Side-chain swaps in a minibinder against a dihydrodipicolinate synthase family protein

The target was a dihydrodipicolinate synthase family protein from Acidobacteriaceae.

Target sequence: MLIDGIHVPLTSPFYRDGRSYLRKLEHNVARYSLTPVAGLVALASEGVELTDEEARESLVSIAEAAAKEKVLVATIERESVYASLRLAEEADTAGFDVLLVRVPRFAWPGDSAATLLHFKTIADNAALPLMLHSQTGRALPVSVLAELAAHPNVLGVYDDELTVERYREIAAAAAHVKREVTVTTVFAPVTRRMLRLESEAGAATFVSAELLTGGTAVAVAPPRPAIKTRTKTVGFQVMGAGRAQGMIALLEAGAAGAMPELAAVMPQGVYEALAAFKDGNPALAAEKQSRLEMPDSLIAELGVAGIKYGCDWNGYYGGVPRLPRVPLDAEARSRVEQALGSLRN

Starting binder sequence: GEDREEIIDDMIQIIVWLIEEGRTDEYLKSKIKSALYNLEDFNKLSSEDKDELVSQILQLIKDARKSGDSDPEDLRDKIVDVINDMISKNS

Predicted structure:
């Protein structure tokens, strides 16, 4: 699986009484699908707050609502291998492409043996490939990343504390990793839902209306052509995560893409900074990134409540956090509105 | 070369698929642009010329679908021509 571009870490909408609000989750996913982001990351912000049934329902709703070309990543954050594999199985059944696995809280970075055992056992037994998540305040050591990079089912890492220096250390330590991945003929990811649709389209029968009528059209849905694929060689795939700050420098160093928390609030603005980099326009890329700095810093300060209010401000649905998370006070809400005011839409 | 023409043919197939999925023109342009980043000559263009070229390519694809006279090779050749014209404009 190719992992690149901008990935959106999805929030979990709730009713005021704390129940999962699946229709608003579907609304958000449908709206993100209209943007040029490459992937959607389920259960990223609030997944640990969900019951197993709610997590399963969320994965199903996301997979049904998302555009088929979007890479679906399921965040797996459970306190045991057993619970992690049960959630991974639900993600596989729902049609997800990749697992994003987090370290259990008891195995805080100082417990390398439990960390390695957790990731290796999931990688050995999961049907889906893994991305590791090196989280803020719980960063995975480069030695752990290097050891896991040897596993054929471990594709790479999303790293919340990625710097250019850390990227170079990871890339050097995983330099031996070379894998062939299936891509579209324009070097974009191929999702499981695209392949399923391809199979269904191959069974459909349809004749061009022009062939039937000698120029008089009959409106019938045309069969979809089979998607041609090719192979691409990739290494250990490194995504900058957490912050949008420094994204362009990381892309310059060789990072495959980014998953900043800010992408949940303003996916188009985050994508446009990446696009300016791809255009070879460093002045525009720097300008686009600088416009993200204030909202990025504020979201990092305010956390999930700030992300959810920013979603509400920008035409998504955030709603209130599930208890015991505290919603923003009026001053914090005003700060979010001010930070986003020039970047709305 | 052959890689350029193959990339353009394959881009056309993907963009047609996205049109049938109901994607907006803005979305389609972003995906055309992403596909064209695989072409060295495209990457040498200014951002403004890239955006103009992408708009012309989308219009060619839409026009070919509308007419129903969609020889895939003819559409590919038209796209190659507008790419070459844009490159020449910047010489």
């Amino acid at each position: 699986m190719l992992i690149d571009g901008i990935h959106v870490p999805l929030t979990s909408p709730f009713y005021r009484d704390g129940r999962s609000y699946l229709r608003k989750l579907e609304h958000n996913v449908a709206r993100y699908s209209l943007t040029p982001v490459a992937g959607l990351v389920a259960l990223a912000s609030e997944g640990v707050e969900l019951t197993d049934e709610e997590a399963r329902e969320s994965l199903v709703s996301i997979a049904e609502a998302a555009a088929k070309e979007k890479v679906l990543v399921a965040t797996i954050e459970r306190e045991s291998v057993y619970a992690s594999l049960r959630l991974a199985e639900e993600a596989d059944t729902a049609g997800f492409d990749v697992l994003l696995v987090r370290v259990p809280r008891f195995a805080w970075p100082g417990d390398s043996a439990a960390t390695l055992l957790h990731f290796k056992t999931i990688a050995d037994n999961a049907a889906l490939p893994l991305m590791l998540h090196s989280q803020t305040g719980r960063a995975l050591p480069v030695s752990v990343l290097a050891e896991l990079a040897a596993h054929p089912n471990v594709l790479g890492v999303y790293d919340d504390e990625l710097t250019v220096e850390r990227y170079r250390e990871i890339a050097a330590a995983a330099a031996h990793v070379k894998r062939e991945v299936t891509v579209t003929t324009v070097f974009a990811p191929v999702t499981r839902r695209m392949l399923r649709l391809e199979s269904e389209a191959g069974a459909a029968t349809f004749v061009s209306a022009e062939l039937l009528t000698g120029g008089t059209a009959v409106a019938v849905a045309p069969p979809r052509p089979a998607i041609k694929t090719r192979t691409k060689t990739v290494g250990f795939q490194v995504m900058g995560a957490g912050r949008a700050q420094g994204m362009i420098a990381l892309l310059e160093a060789g990072a495959a893409g980014a998953m900043p928390e800010l992408a949940a609030v303003m996916p188009q603005g985050v994508y446009e900074a990446l696009a300016a980099f791809k255009d070879g326009n460093p002045a525009l890329a720097a300008e686009k990134q600088s416009r993200l700095e204030m909202p990025d810093s504020l979201i990092a300060e305010l956390g999930v409540a700030g992300i959810k209010y920013g979603c509400d401000w920008n035409g998504y649905y955030g709603g209130v956090p599930r208890l015991p998370r505290v919603p923003l006070d009026a001053e914090a809400r005003s700060r979010v509105e001010q930070a986003l005011g020039s970047l709305r839409n | 070369g052959e890689d350029r023409e193959e990339i353009i043919d394959d881009m056309i197939q993907i963009i047609v698929w996205l049109i049938e999925e109901g994607r907006t023109d803005e979305y389609l342009k972003s995906k055309i642009k992403s596909a064209l980043y695989n072409l060295e000559d495209f990457n040498k263009l200014s951002s403004e010329d890239k955006d103009e070229l992408v708009s012309q390519i989308l219009q060619l694809i839409k026009d070919a679908r509308k007419s129903g006279d969609s020889d895939p090779e003819d559409l590919r050749d038209k796209i190659v021509d507008v790419i070459n014209d844009m490159i020449s404009k910047n010489s």

All structures and binding changes described here were predicted by computation, and none was observed in an experiment.

With leucine in place of the binder's Glu21 and lysine in place of Glu26, predicted binding was weaker than for the starting design, which remained the baseline. Glu21 had formed a salt bridge with target Arg224, while Glu26 had sat near the like charge of target Glu272. Losing the bridge may have outweighed any relief of repulsion, but the variant could not be placed reliably on the target.

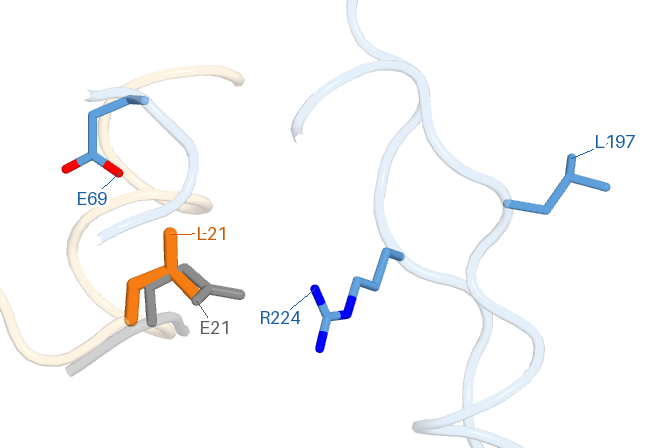
Leucine in place of Glu21, with the old side chain gray, the new one orange, and target Glu69, Leu197 and Arg224 blue. Here and below, any dashes link polar atoms that lie close in one sampled model; some don't hold up in repeat predictions, and the text doesn't count them.

A variant with histidine in place of Gln13 and tryptophan in place of Tyr37 was predicted to associate far more readily, and became the baseline. In the binder's first helix, His13 kept the hydrogen bond to the backbone of target Ala226, added one to that of Lys228, and gained packing against Pro225 and Ile227 in the same loop. In the second helix, Trp37 kept tyrosine's contacts with target Lys278 and Asp279 and also reached Ala275. Both rings plausibly covered more surface without sacrificing hydrogen bonds, though neither swap was tested alone.

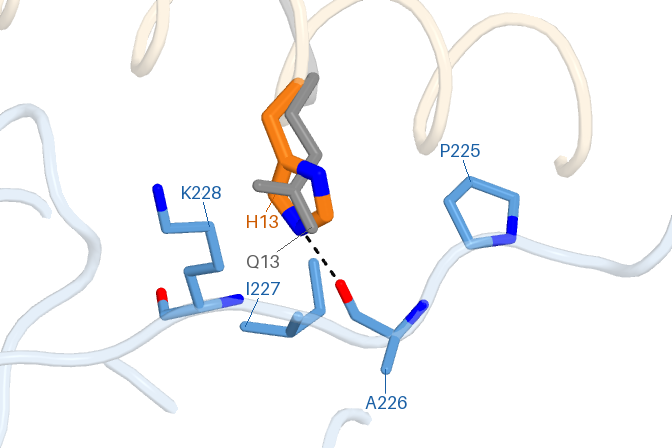
Histidine in place of Gln13, beside target Pro225, Ala226, Ile227 and Lys228.

Phenylalanine in place of Trp17, together with aspartate in place of Glu21, greatly weakened modelled binding. Trp17 had lain against target Glu69, Met194, Arg224 and Ile227, whereas the smaller ring met only Leu197 and Arg224. Aspartate kept the charge of Glu21 but lost its salt bridges to target Lys68 and Arg224, probably for lack of reach.

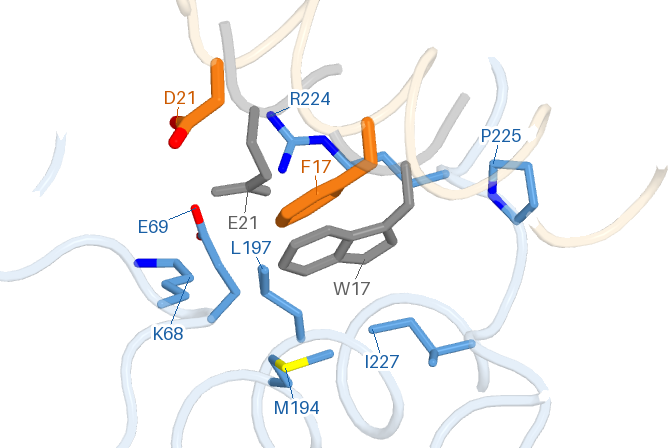
Phenylalanine and aspartate in place of Trp17 and Glu21, with target Lys68, Glu69, Met194 and Arg224.

Isoleucine in place of Glu2, tyrosine in place of Leu18, tryptophan in place of Tyr27 and histidine in place of Lys50 brought a steep decline in predicted affinity. No dependable complex emerged. Tyr27 had rested on target Leu34, Thr35 and Pro36 while hydrogen bonding to Glu69 and Lys70, an arrangement that a bulkier ring without a hydroxyl might not preserve.

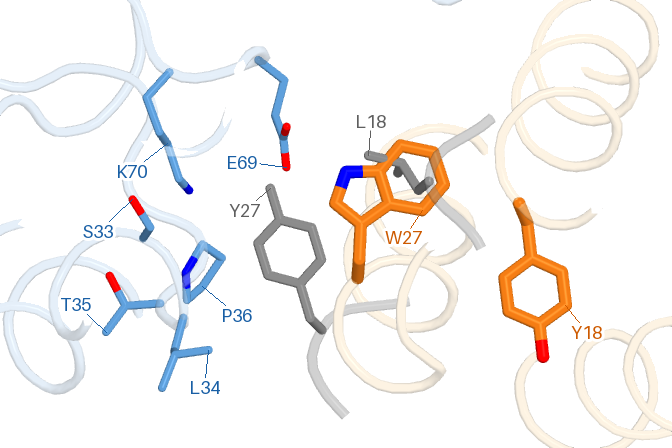
Tryptophan and tyrosine in place of Tyr27 and Leu18, overlaid on the baseline pose near target Pro36, Glu69 and Lys70.

Judged against the baseline, a variant with tryptophan in place of Met11 and glutamine in place of Glu21 had a much looser predicted hold. Trp11 settled against target Val186, which methionine had only grazed, but neutral Gln21 lost the bridges to target Lys68 and Arg224. Binder His13 also lost its hydrogen bond to target Ala226. The added packing apparently did not repay these losses.

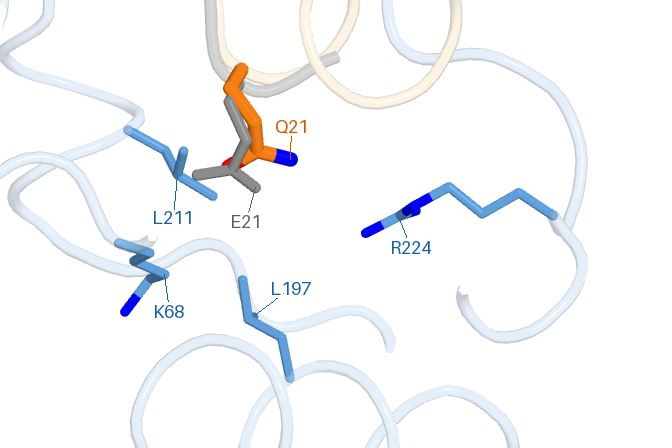
Glutamine in place of Glu21, near target Lys68, Leu197 and Arg224.

Glycine in place of Leu18 with phenylalanine in place of Lys50 was computed to bind far more weakly than the baseline. Glycine removed a side chain that had leaned on target Glu69, and it tends to destabilize helices. Phenylalanine could not reproduce lysine's hydrogen bond and salt bridge to target Asp279. Either could have mattered, and the bound arrangement was uncertain.

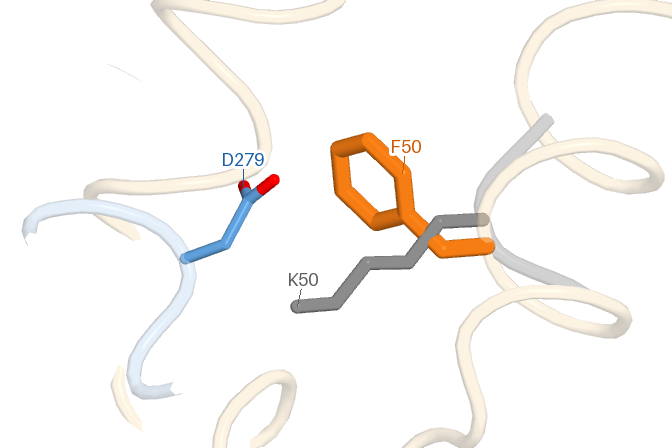
Phenylalanine in place of Lys50, overlaid on the baseline pose beside target Asp279.

With glutamate in place of Asp10 and aspartate in place of His13, predicted binding was weaker than for the baseline. Glu10 touched target Thr185 and Val186 but no longer paired with Arg230. Asp13 made no lasting contact with the target loop from Pro225 to Lys228, suggesting that a short acid was a poor substitute for a ring that could both pack and donate hydrogen bonds.

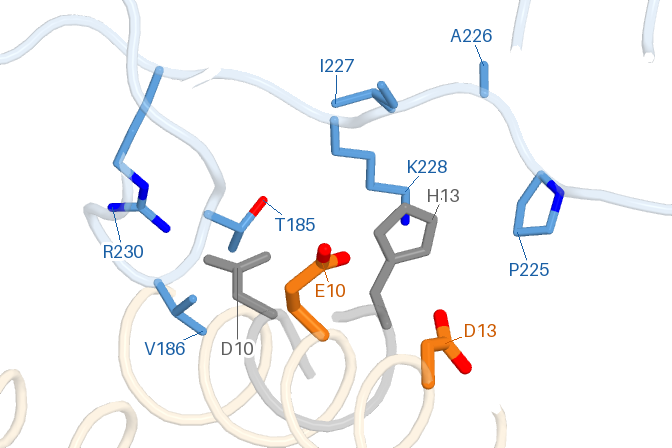
Glutamate and aspartate in place of Asp10 and His13, with target Thr185, Ala226, Lys228 and Arg230.

A variant with threonine in place of Asp10, phenylalanine in place of both Ser30 and Lys31, and glutamate in place of Trp37 was expected to associate far less readily. Glu37 would have put a negative charge near target Asp279 and given up the ring's packing. Without a trustworthy pose, that explanation remained tentative.

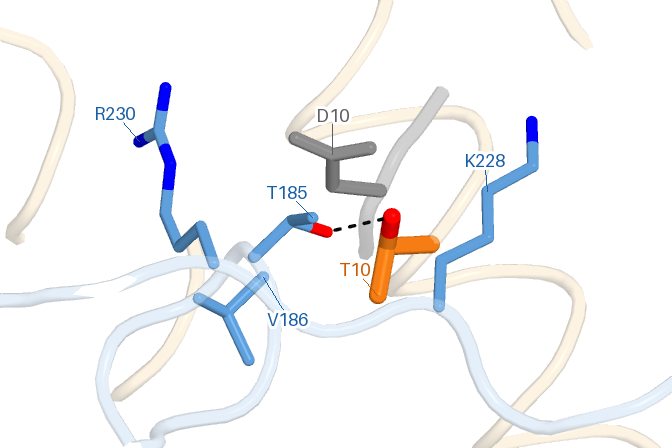
Threonine in place of Asp10, near target Thr185, Val186, Lys228 and Arg230.

Aspartate in place of Glu2, histidine in place of Leu18, isoleucine in place of Ser30 and tryptophan in place of Ala35 sharply weakened predicted binding. His18, Ile30 and Trp35 kept their predecessors' partners, and Ile30 added target Tyr271. However, binder positions 2 and 6 lost their salt bridges to target Arg230, and His13 let go of target Lys228. The added bulk may have shifted the first helix.

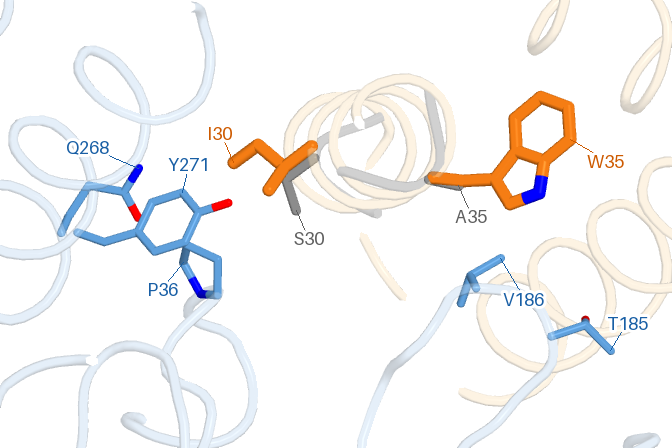
Isoleucine and tryptophan in place of Ser30 and Ala35, with target Pro36, Val186 and Tyr271.

Tyrosine in place of Trp17, methionine in place of Ser30, leucine in place of Ala35 and valine in place of Asn38 produced a large drop in computed affinity. The variant had no well-defined position on the target. Shrinking Trp17 may have cost packing, while larger residues facing target Pro36 and Val186 may have crowded the second helix.

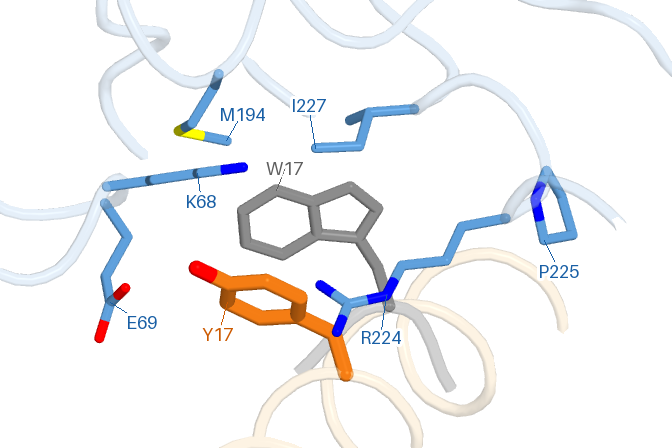
Tyrosine in place of Trp17, among target Glu69, Met194, Arg224 and Ile227.

With leucine in place of Glu2, isoleucine in place of Met11, histidine in place of Trp17 and threonine in place of Glu21, the modelled hold was far looser than the baseline's. New contacts could not be assigned, but giving up both the broad ring of Trp17 and the charge of Glu21 was a plausible cause.

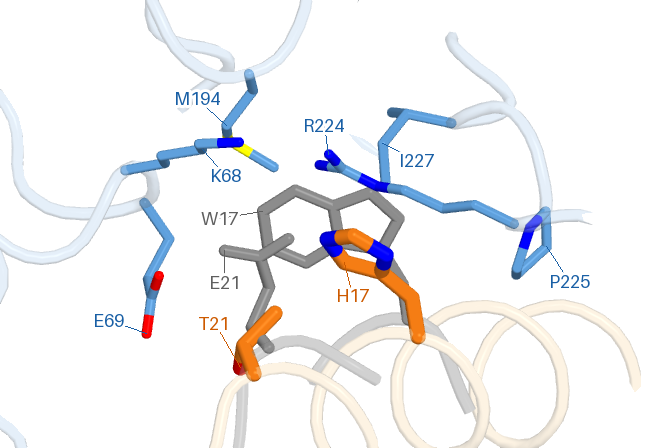
Histidine and threonine in place of Trp17 and Glu21, overlaid on the baseline pose near target Lys68, Met194 and Arg224.

Valine in place of Glu2, lysine in place of both Asp10 and Tyr27, and alanine in place of Arg23 gave much weaker predicted binding. The swaps removed acids that had paired with target Arg230, along with Arg23's salt bridge and Tyr27's hydrogen bond to target Glu69. The new lysines might also have been repelled by target Arg230 and Lys70, although no reliable structure showed this.

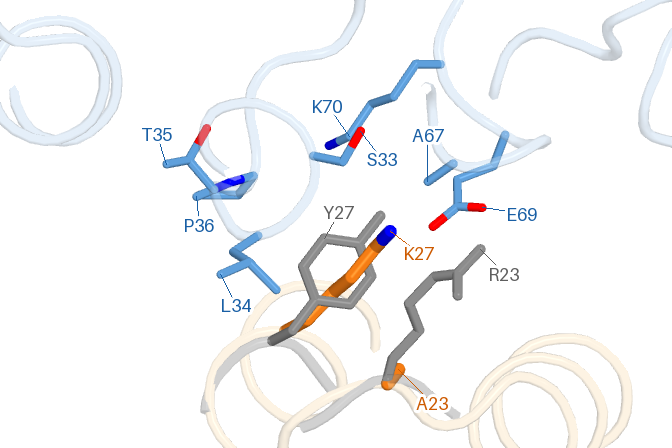
Lysine and alanine in place of Tyr27 and Arg23, overlaid on the baseline pose near target Ala67, Glu69 and Lys70.

With serine in place of Asp10, alanine in place of Ile14, phenylalanine in place of Trp17 and tyrosine in place of Phe42, binding was predicted to be far weaker. Ser10 and Tyr42 made hydrogen bonds to target Thr185 and Asp279, respectively. Yet Ala14 fell short of target Thr184, Phe17 met only target Leu197, and binder His13 lost its bonds to the target backbone. The new polar contacts seemingly could not replace the first helix's packing.

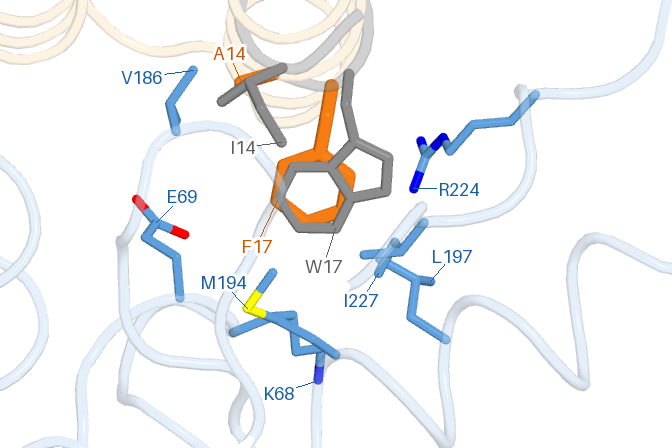
Phenylalanine and alanine in place of Trp17 and Ile14, with target Val186, Met194, Leu197 and Ile227.

A variant with only tyrosine in place of Ile14 was predicted to associate more readily, and became the baseline. Tyr14 kept the contact with target Thr184 and extended to Val186 and Ile227. Spanning these two stretches of the target probably explained the gain, which came despite lost contacts elsewhere, including binder Lys50's salt bridge to target Asp279.

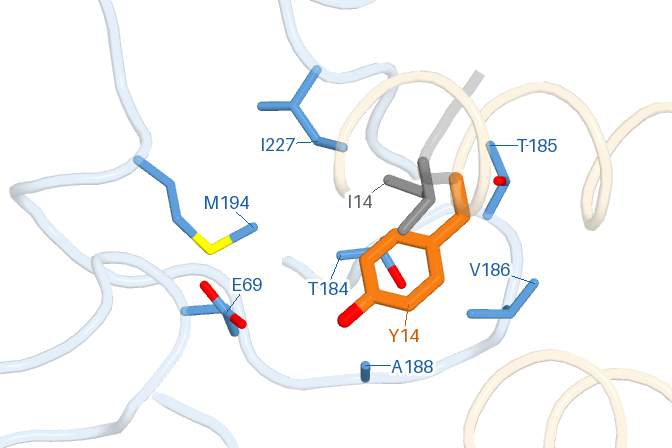
Tyrosine in place of Ile14, among target Thr184, Val186 and Ile227.

Methionine in place of Lys31 left predicted binding about as it was, and was not kept. Both side chains lay against target Pro36. Removing the positive charge near target Lys70 brought no evident benefit, perhaps because the repulsion was mild or because binder His13 also lost its contact with target Ile227.

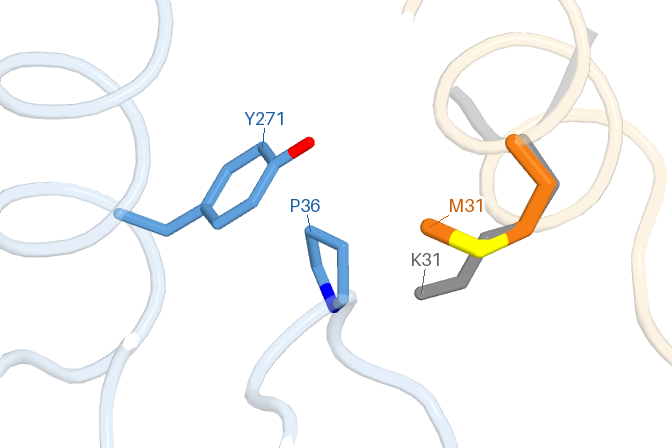
Methionine in place of Lys31, beside target Pro36 and Tyr271.

Leucine in place of both Glu2 and Pro72, glycine in place of Asp10 and serine in place of Glu20 improved predicted affinity, and all were kept. Leu2 nestled against target Phe187 and Arg230, where Glu2 by then had no stable contact. Gly10 gave up the salt bridge to target Arg230 but retained a backbone hydrogen bond to Thr185. Ser20 only brushed the target, and Leu72 made no lasting contact. Leu2's nonpolar packing may have helped, but no variant isolated it, and the same swap had appeared earlier in a variant predicted to bind much more weakly.

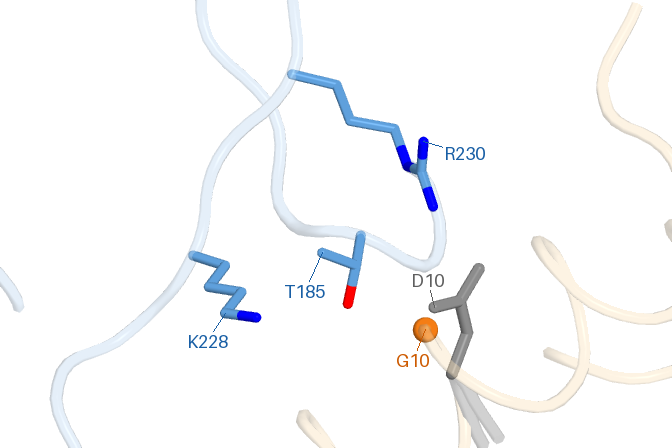
Glycine in place of Asp10, near target Thr185, Lys228 and Arg230.

This variant was the best overall, with a confidently modelled interface and far better predicted binding than the start. It carried the new residues Leu2, Gly10, His13, Tyr14, Ser20, Trp37 and Leu72.

Final binder sequence: GLDREEIIDGMIHYIVWLISEGRTDEYLKSKIKSALWNLEDFNKLSSEDKDELVSQILQLIKDARKSGDSDLEDLRDKIVDVINDMISKNS

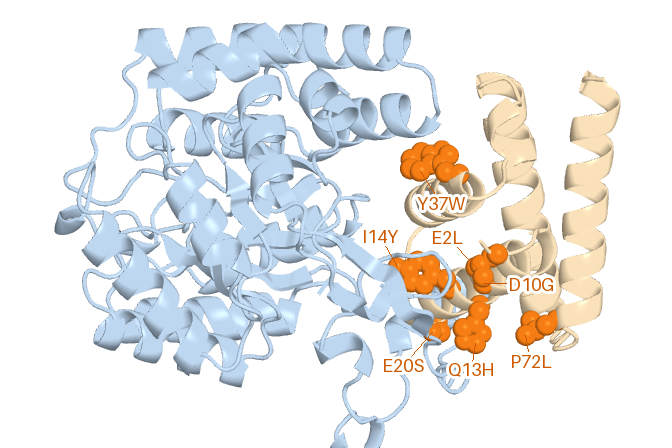
The final complex, with the target pale blue, the binder pale orange and side chains that differ from the start as orange spheres.

The predictions favored a row of rings along the binder's first helix: histidine at 13 to hydrogen bond to the target backbone around Ala226, tyrosine at 14 to span target Thr184, Val186 and Ile227, and tryptophan at 17 against target Glu69, Met194 and Ile227. Beyond these, they favored a long acid at 21 for target Lys68 and Arg224, Arg23 and Tyr27 for target Glu69, and Trp37 and Lys50 for target Asp279. Acids at binder positions 2 and 10 were dispensable. The predictions disfavored shrinking Trp17, shortening or neutralizing Glu21, replacing Leu18, Tyr27 or Lys50, and adding bulk at 30 and 35, although each of these cautions rested on variants with several swaps.